The site on this DUF721 domain-containing protein from Schleiferiaceae is a mostly helical surface where nonpolar side chains lie among acidic and basic ones. A binder has to cover the greasy parts without cutting the charges off from water or a partner. Because the structures and binding effects here are model predictions, experiments could tell a different story.

Target sequence: MKRKNELSLGEVLQLLKKKYGWGDKMMEVAAKNAWYRILGPVAQNHTINISYERQTLTIHLNSSVLREELWMYKEKLIKAINEEIGQEEIVVKNIVLL

Starting nanobody: QVQLQESGGGLVQAGGSLRLSCAASGISISFRNVAWYRQTPGKQRERIAIIDVDGNTNYVDSVKGRFTISRDDAKNTMYLQMNSLIPEDTAVYYCNLQTALPYFPDDFWGRGTQVTVSS

A model of the two together, with the target as the first chain:
């Protein structure tokens, strides 16, 4: 009789996320919410659309000046987004500014 | 709704210490400069300490060496450690968050906390 309880903690967490619907859609919502919480009115006023796929947050902005400023802070922005989400694993690895 | 709430103020004897805290909600401090201001009656609000997104600090001369600003971005909280207090430090102290983006300024203010230093 084979035992079924030898999953790693990471495997258990993945199963729990899948079982409760905490997957790509939930990560997408969390990343989008973090973007708005970090930039506040700037995000509200300048975001045309925002999408998330494969740990990449893609943000279409209505200002080339804002895009250039945020590009200079890209790594700090990624760090801030992941801290705001608060998950142990990294949710956003890259940001694409359009 | 963005809120900044100061705590830790009060009455203290000269030579004493206080630690002010400022908890933010509705906005993240992680991508912002963090500052403490103070104001005495009849005077304009004065920035006394700032810590930027890179952790660089600056202080006005009157508090340099006695006050230490810090931030804990994971707790969304900023601090001001005030040592060697003198009666001239008596004021209302405000926390402040400012964007690091020079062409897209915004800022947020706390409601203030009273610090009173008795001789």
């Amino acid at each position: 009789m084979k035992r079924k309880n030898e999953l790693s903690l990471g495997e258990v967490l993945q199963l729990l996320k899948k079982k409760y619907g905490w997957g790509d859609k939930m990560m997408e919502v969390a990343a989008k919410n973090a973007w708005y919480r970090i930039l506040g009115p700037v995000a509200q006023n300048h975001t045309i659309n925002i999408s998330y796929e494969r740990q990449t947050l893609t943000i279409h902005l209505n200002s080339s000046v804002l895009r250039e400023e945020l590009w200079m802070y890209k790594e700090k922005l990624i760090k801030a987004i992941n801290e705001e989400i608060g998950q142990e694993e990294i949710v956003v690895k890259n940001i694409v500014l359009l | 709704q963005v809120q900044l709430q100061e705590s830790g103020g009060g009455l203290v004897q000269a030579g004493g210490s206080l630690r002010l805290s400022c908890a933010a909600s509705g906005i993240s401090i992680s991508f912002r400069n963090v500052a403490w201001y103070r104001q005495t009656p009849g005077k304009q609000r004065e920035r006394i300490a700032i810590i930027d997104v890179d952790g660089n600090t600056n202080y006005v001369d009157s508090v340099k060496g006695r006050f230490t600003i810090s931030r804990d971005d994971a707790k969304n909280t900023m601090y001001l450690q005030m040592n060697s207090l003198i009666p001239e430090d008596t004021a209302v102290y405000y926390c402040n968050l400012q964007t690091a983006l020079p062409y897209f300024p915004d800022d947020f203010w706390g409601r203030g906390t009273q610090v009173t230093v008795s001789s």

Numbering runs sequentially along each chain, with no antibody scheme. All mutations are in the nanobody. Each step is built on and compared with the reference, the best design up to that point.

## Step 1

S28D, D54T, L101Y and Y103W enter together. S28 hydrogen-bonds to target R37 and E84, D54 pairs with target K76, L101 lies against target E69, L70 and Y73, and Y103 meets E69. The predicted verdict is strongly destabilizing for binding. No reliable pose emerges, but losing the salt bridge and placing an acid near target E84 are plausible costs.

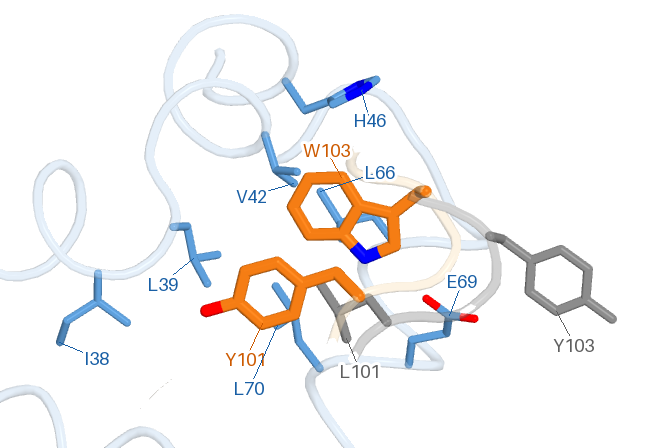
Y103W and L101Y, overlaid on the earlier pose near target V42, E69 and L70, with old side chains gray, new ones orange and target residues blue. Throughout, dashed lines are the polar contacts of just the one model drawn; the text follows the consensus of the predictions, so the two can differ.

## Step 2

R32 in CDR1 hydrogen-bonds to the backbone of target I38, and F108 in CDR3 rests on target P41. If we introduce R32Y and F108I, we expect looser binding. The model cannot place this variant with confidence, and either lost interaction could be responsible.

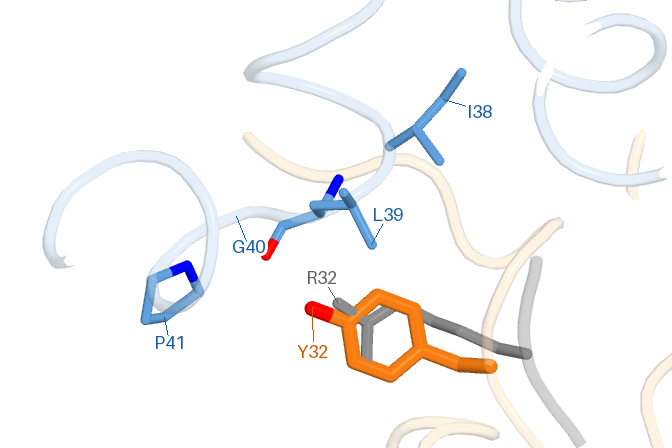
R32Y beside target I38, L39, G40 and P41.

## Step 3

The mutations are S30F, F31R, V53K and P102R. F31 sits among target I38, L39, L70, Y73, K76 and L77, while S30, V53 and P102 reach target A80, K76 (faintly) and E69. From what the model says, the set likely diminishes binding greatly. The pose is uncertain, but arginine probably suits the largely nonpolar pocket poorly.

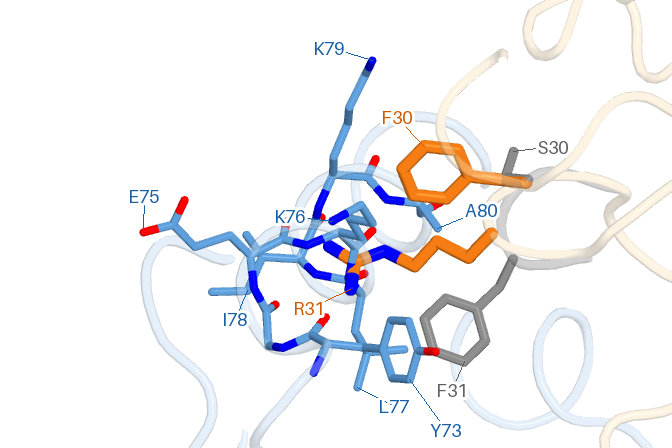
F31R and S30F, overlaid on the earlier pose near target Y73, K76, L77 and A80.

## Step 4

G26P changes a residue that grazes target R37, and F104L shrinks a ring touching target V42, H46, V65, L66 and E69. Benchmarked against the reference, the variant ranks far lower for predicted binding. No dependable pose results. Leucine may underfill the ring's space, or proline may distort CDR1.

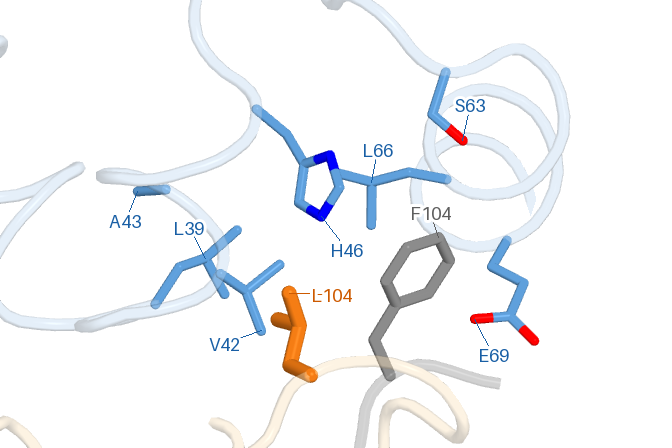
F104L, overlaid on the earlier pose near target V42, H46, L66 and E69.

## Step 5

G26W and S30W enlarge small residues beside target R37 and A80, while F31V and F104N replace the rings at target I38/L77 and H46/L66. The computed verdict is heavily destabilizing for binding. The docking is unresolved, though removing both rings probably sacrifices much buried surface.

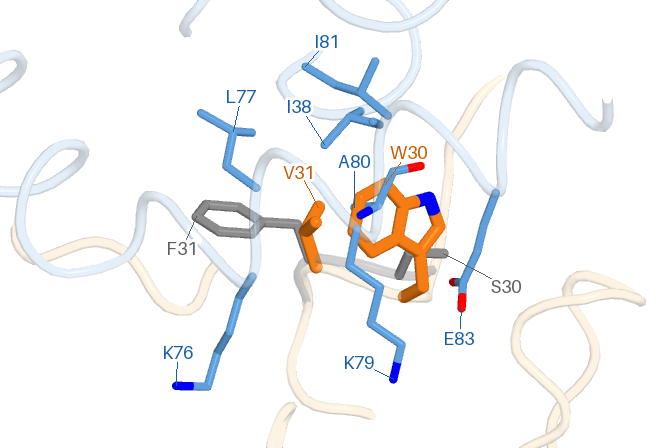
F31V and S30W, overlaid on the earlier pose near target I38, K76, L77 and A80.

## Step 6

F31 occupies the pocket by target I38 and L77, and A100 only brushes target Y73. With F31M and A100P, we expect tighter binding, and this variant becomes the reference. M31 keeps target I38, Y73, K76 and L77 but leaves L39 and L70, while P100 settles against Y73. The S28 hydrogen bond to target E84 and the R32 bond to target I38 disappear. Methionine's flexibility or proline's stiffening of CDR3 may outweigh those losses.

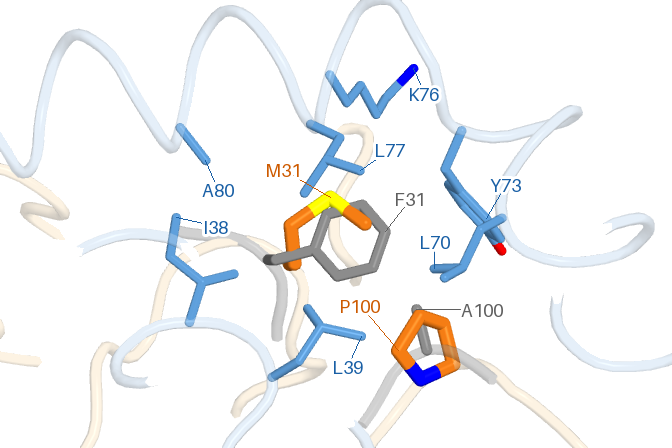
F31M and A100P with target I38, L39, Y73, K76 and L77.

## Step 7

P100I replaces the proline on target Y73, and D106E lengthens an acid that skims target L39, P41 and V42. According to the model, the pair likely has little effect on binding, so the reference stays. I100 retains target Y73 and E106 reaches target P41. The hydrogen bonds lost in step 6 return, but M31 leaves target K76 and R32 releases the target L39 backbone, so the changes may cancel.

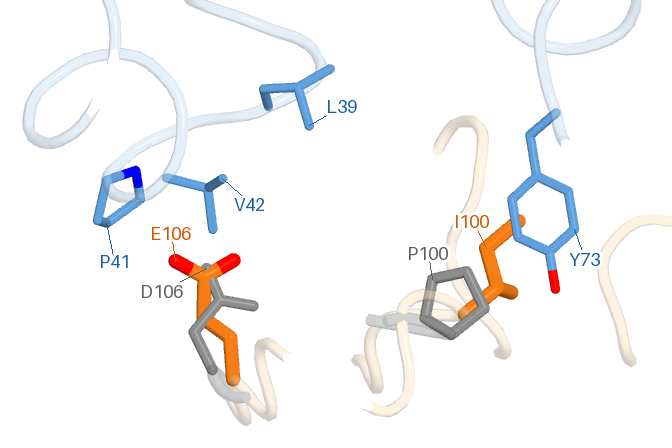
D106E and P100I with target L39, P41, V42 and Y73.

## Step 8

F104S and F108L remove the rings lying on the target's H46/L66 patch and on its P41. Against the reference, predicted binding ranks much lower. There is no trustworthy pose, but small, polar serine is unlikely to cover the patch as phenylalanine does.

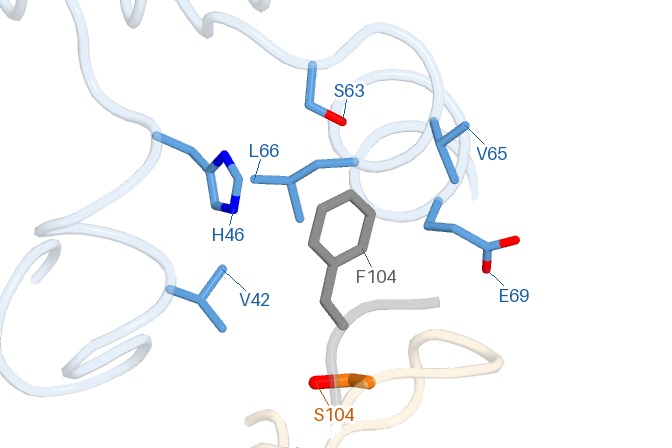
F104S with target V42, H46, V65, L66 and E69.

## Step 9

This step combines R32N, V53I and Y103R. R32 hydrogen-bonds to the target L39 backbone, V53 touches target Y73 and K76, and Y103 lies along target V65 and E69. The predicted verdict is stabilizing for binding, and all three carry forward.

N32 merely grazes target I38, while I53 and R103 keep their predecessors' partners, including the backbone hydrogen bond from position 103 to target E69. I27 gains target G40 and M31 gains target A80, although P102 loses target E69 and F104 loses target V42. A positive charge near E69 may help, but no salt bridge appears.

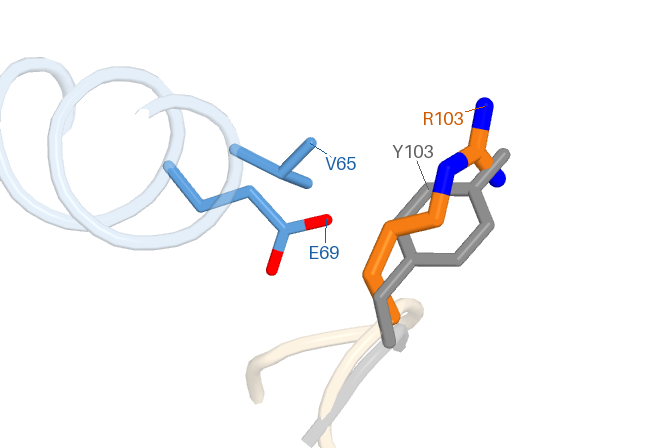
Y103R beside target V65 and E69.

## Step 10

S30 lightly touches target I38 and A80, I53 meets target Y73 and K76, L101 covers target V42, L70 and Y73, and D106 skims target P41. If we introduce S30A, I53L, L101F and D106S, we expect tighter binding, making this the new reference. F101 and M31 both add target L39, while the other mutated positions change their contacts little. Fuller nonpolar packing is a likely explanation, though no mutation is tested alone.

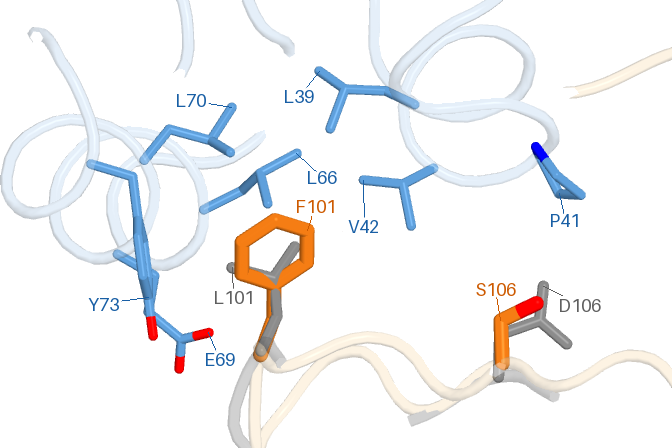
L101F and D106S with target L39, P41, V42, L70 and Y73.

## Step 11

I27D, S28R, P100L and S106N alter residues touching target G40, R37/I38, Y73 and P41, respectively. The model suggests that they sharply diminish binding. R28 gains a salt bridge to target E84 but also approaches the like charge of target R37, and D27 brings an acid against target G40. Repulsion and the cost of stripping water from these charges may exceed the gain.

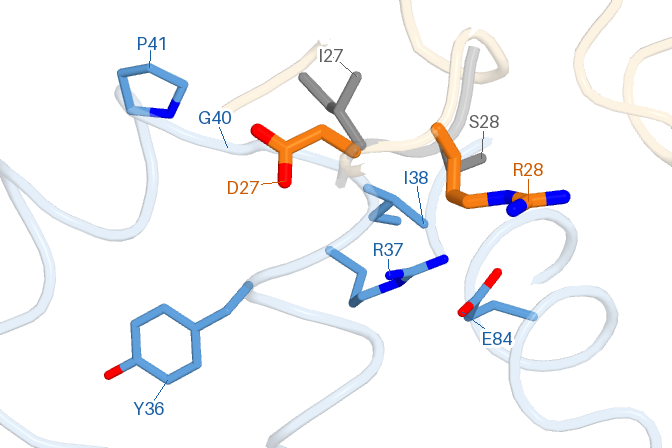
S28R and I27D with target R37, I38, G40 and E84.

## Step 12

F101A and F104L shrink the CDR3 rings covering target L39, V42, L70 and Y73, and target H46, V65, L66 and E69. Benchmarked against the reference, this variant falls far behind in predicted binding. The model finds no convincing pose, plausibly because too little nonpolar bulk remains.

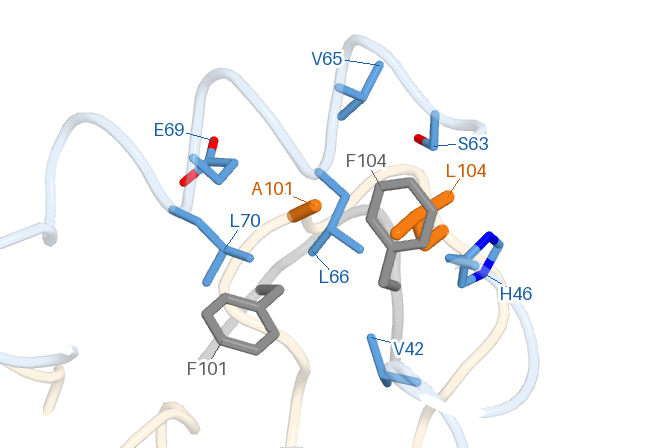
F104L and F101A with target V42, H46, L66, E69 and L70.

## Step 13

D54T, F104L and F108K replace the partners of target K76, the H46/L66 patch and P41. The modelled verdict is strongly destabilizing for binding. T54 and K108 make no lasting contact, and L104 holds only target L66. F101 picks up target L66 and E69, apparently too little to compensate.

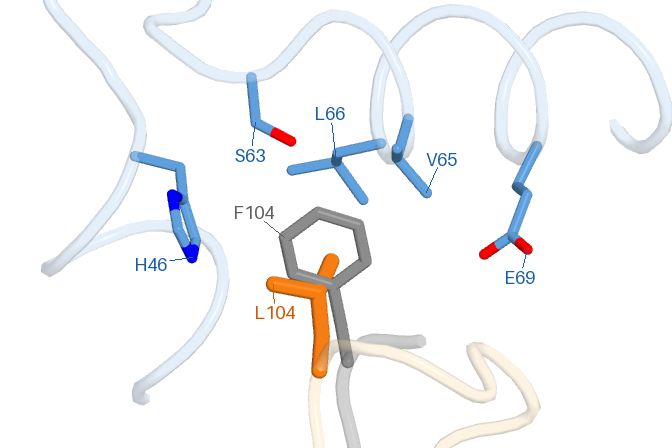
F104L with target H46, V65, L66 and E69.

## Step 14

G26 and S28 border target R37, S28 also touches target I38, and L53 and P100 flank target Y73. With G26F, S28G, L53F and P100I, we expect much looser binding. G28 keeps the backbone hydrogen bond but loses target I38, F26 finds no stable partner, and F53 and I100 keep the old ones. These modest contact changes do not explain so large a drop.

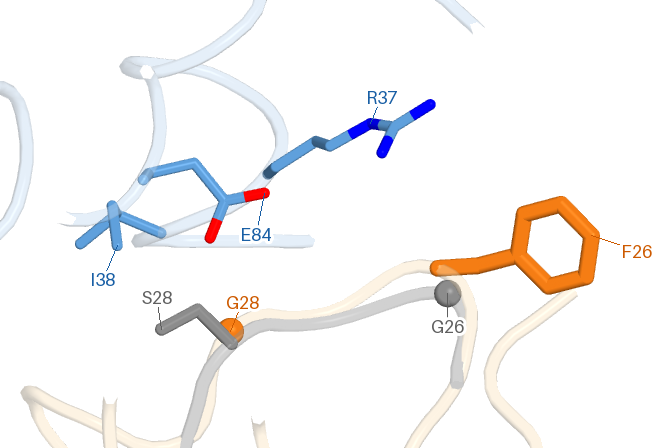
S28G and G26F with target R37, I38 and E84.

## Step 15

I27P, D54Y, R103F and S106F change the residues facing target G40, K76, V65/E69 and P41. From what the model says, they likely weaken binding severely. The nanobody docks differently: P27 meets target M72, Y54 hydrogen-bonds to target N45, F103 moves to target R37 and I38, and F106 to target K76. Losing the charges that faced K76 and E69 may unsettle the original orientation.

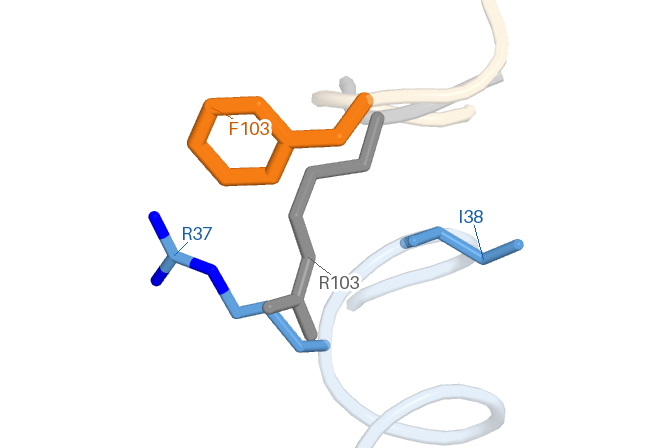
R103F near target R37 and I38, with the old binder overlaid on the variant's pose.

## Step 16

M31F restores the ring in the pocket where methionine spans target I38 to A80, and L53I and P100V put beta-branched residues at two contacts with target Y73. Compared with the reference, predicted binding ranks far lower. F31 misses target A80 and D54 loses its salt bridge to target K76, while I53 and V100 keep their partners. Isoleucine was acceptable in step 9, so the combination may be at fault.

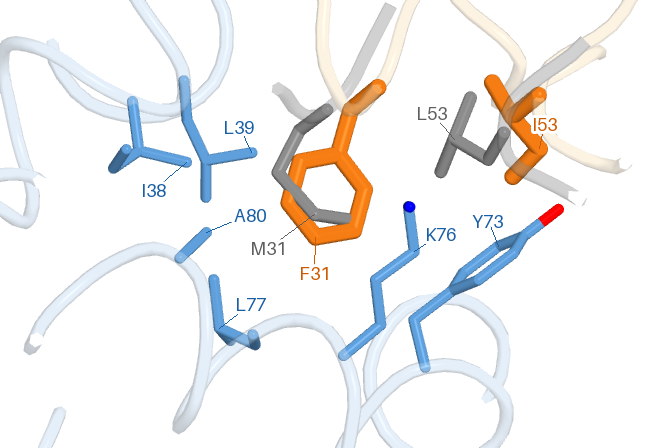
M31F and L53I with target I38, Y73, K76, L77 and A80.

## Step 17

M31F, in the same pocket, now accompanies N33D, N58D and T99S. Neither asparagine has a steady partner, and T99 grazes target V42. The predicted verdict is destabilizing for binding. F31 again misses target A80, P100 leaves target Y73, F101 trades target L39 for E69, and F104 trades target E69 for S63. The ring may nudge CDR3 aside, though the added acids could also matter.

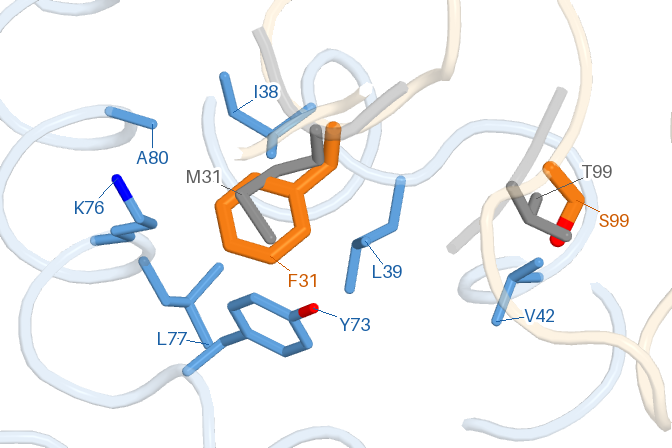
M31F and T99S with target I38, L39, V42, Y73 and A80.

## Step 18

L53 and P100 touch target Y73, D54 pairs with target K76, and F104 covers the target's H46/L66 patch. If we introduce L53V, D54R, P100K and F104V, we expect far looser binding. The pose is indeterminate, but arginine probably repels target K76 and valine likely underfills the patch.

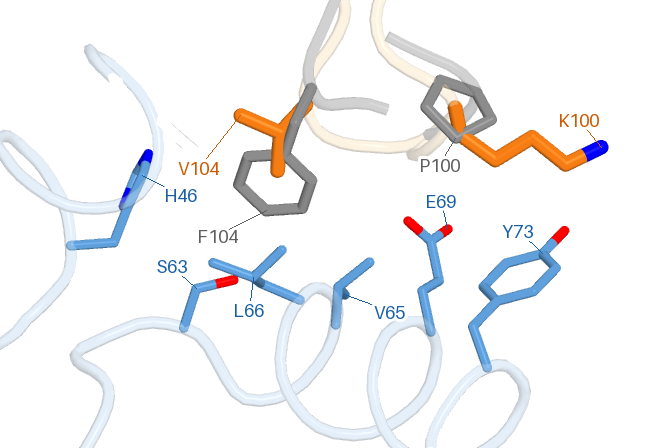
F104V and P100K with target H46, V65, L66, E69 and Y73.

## The final design

The best design comes from step 10 and carries S30A, F31M, R32N, V53L, A100P, L101F, Y103R and D106S. Its predicted binding ranks far above the start, with a confidently modelled interface.

Final sequence: QVQLQESGGGLVQAGGSLRLSCAASGISIAMNNVAWYRQTPGKQRERIAIIDLDGNTNYVDSVKGRFTISRDDAKNTMYLQMNSLIPEDTAVYYCNLQTPFPRFPSDFWGRGTQVTVSS

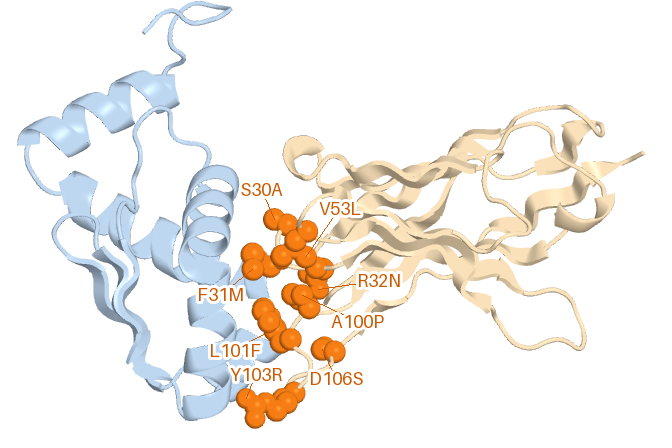
The final complex, with the target pale blue, the binder pale orange and side chains that differ from the start as orange spheres.

## What this target wants

The predictions favor a nonpolar core built from CDR1 and CDR3. Methionine at binder position 31 suits the pocket formed by target I38, L39, Y73, K76, L77 and A80. Phenylalanine at 101 covers target L39, V42, L70 and Y73, and another at 104 covers target H46, V65, L66 and E69. Binder L53 and P100 flank target Y73, while binder I27 and F108 rest on target G40 and P41.

Around that core, they favor an acid at 54 for target K76, arginine at 103 beside target E69, and serine at 28, whose backbone bonds to target R37.

They disfavor shrinking F104, replacing D54 or F108, and putting charged side chains at 27, 28 or 31. Every variant with such a change has weaker predicted binding, although each also carries other mutations, so the individual costs remain inferences.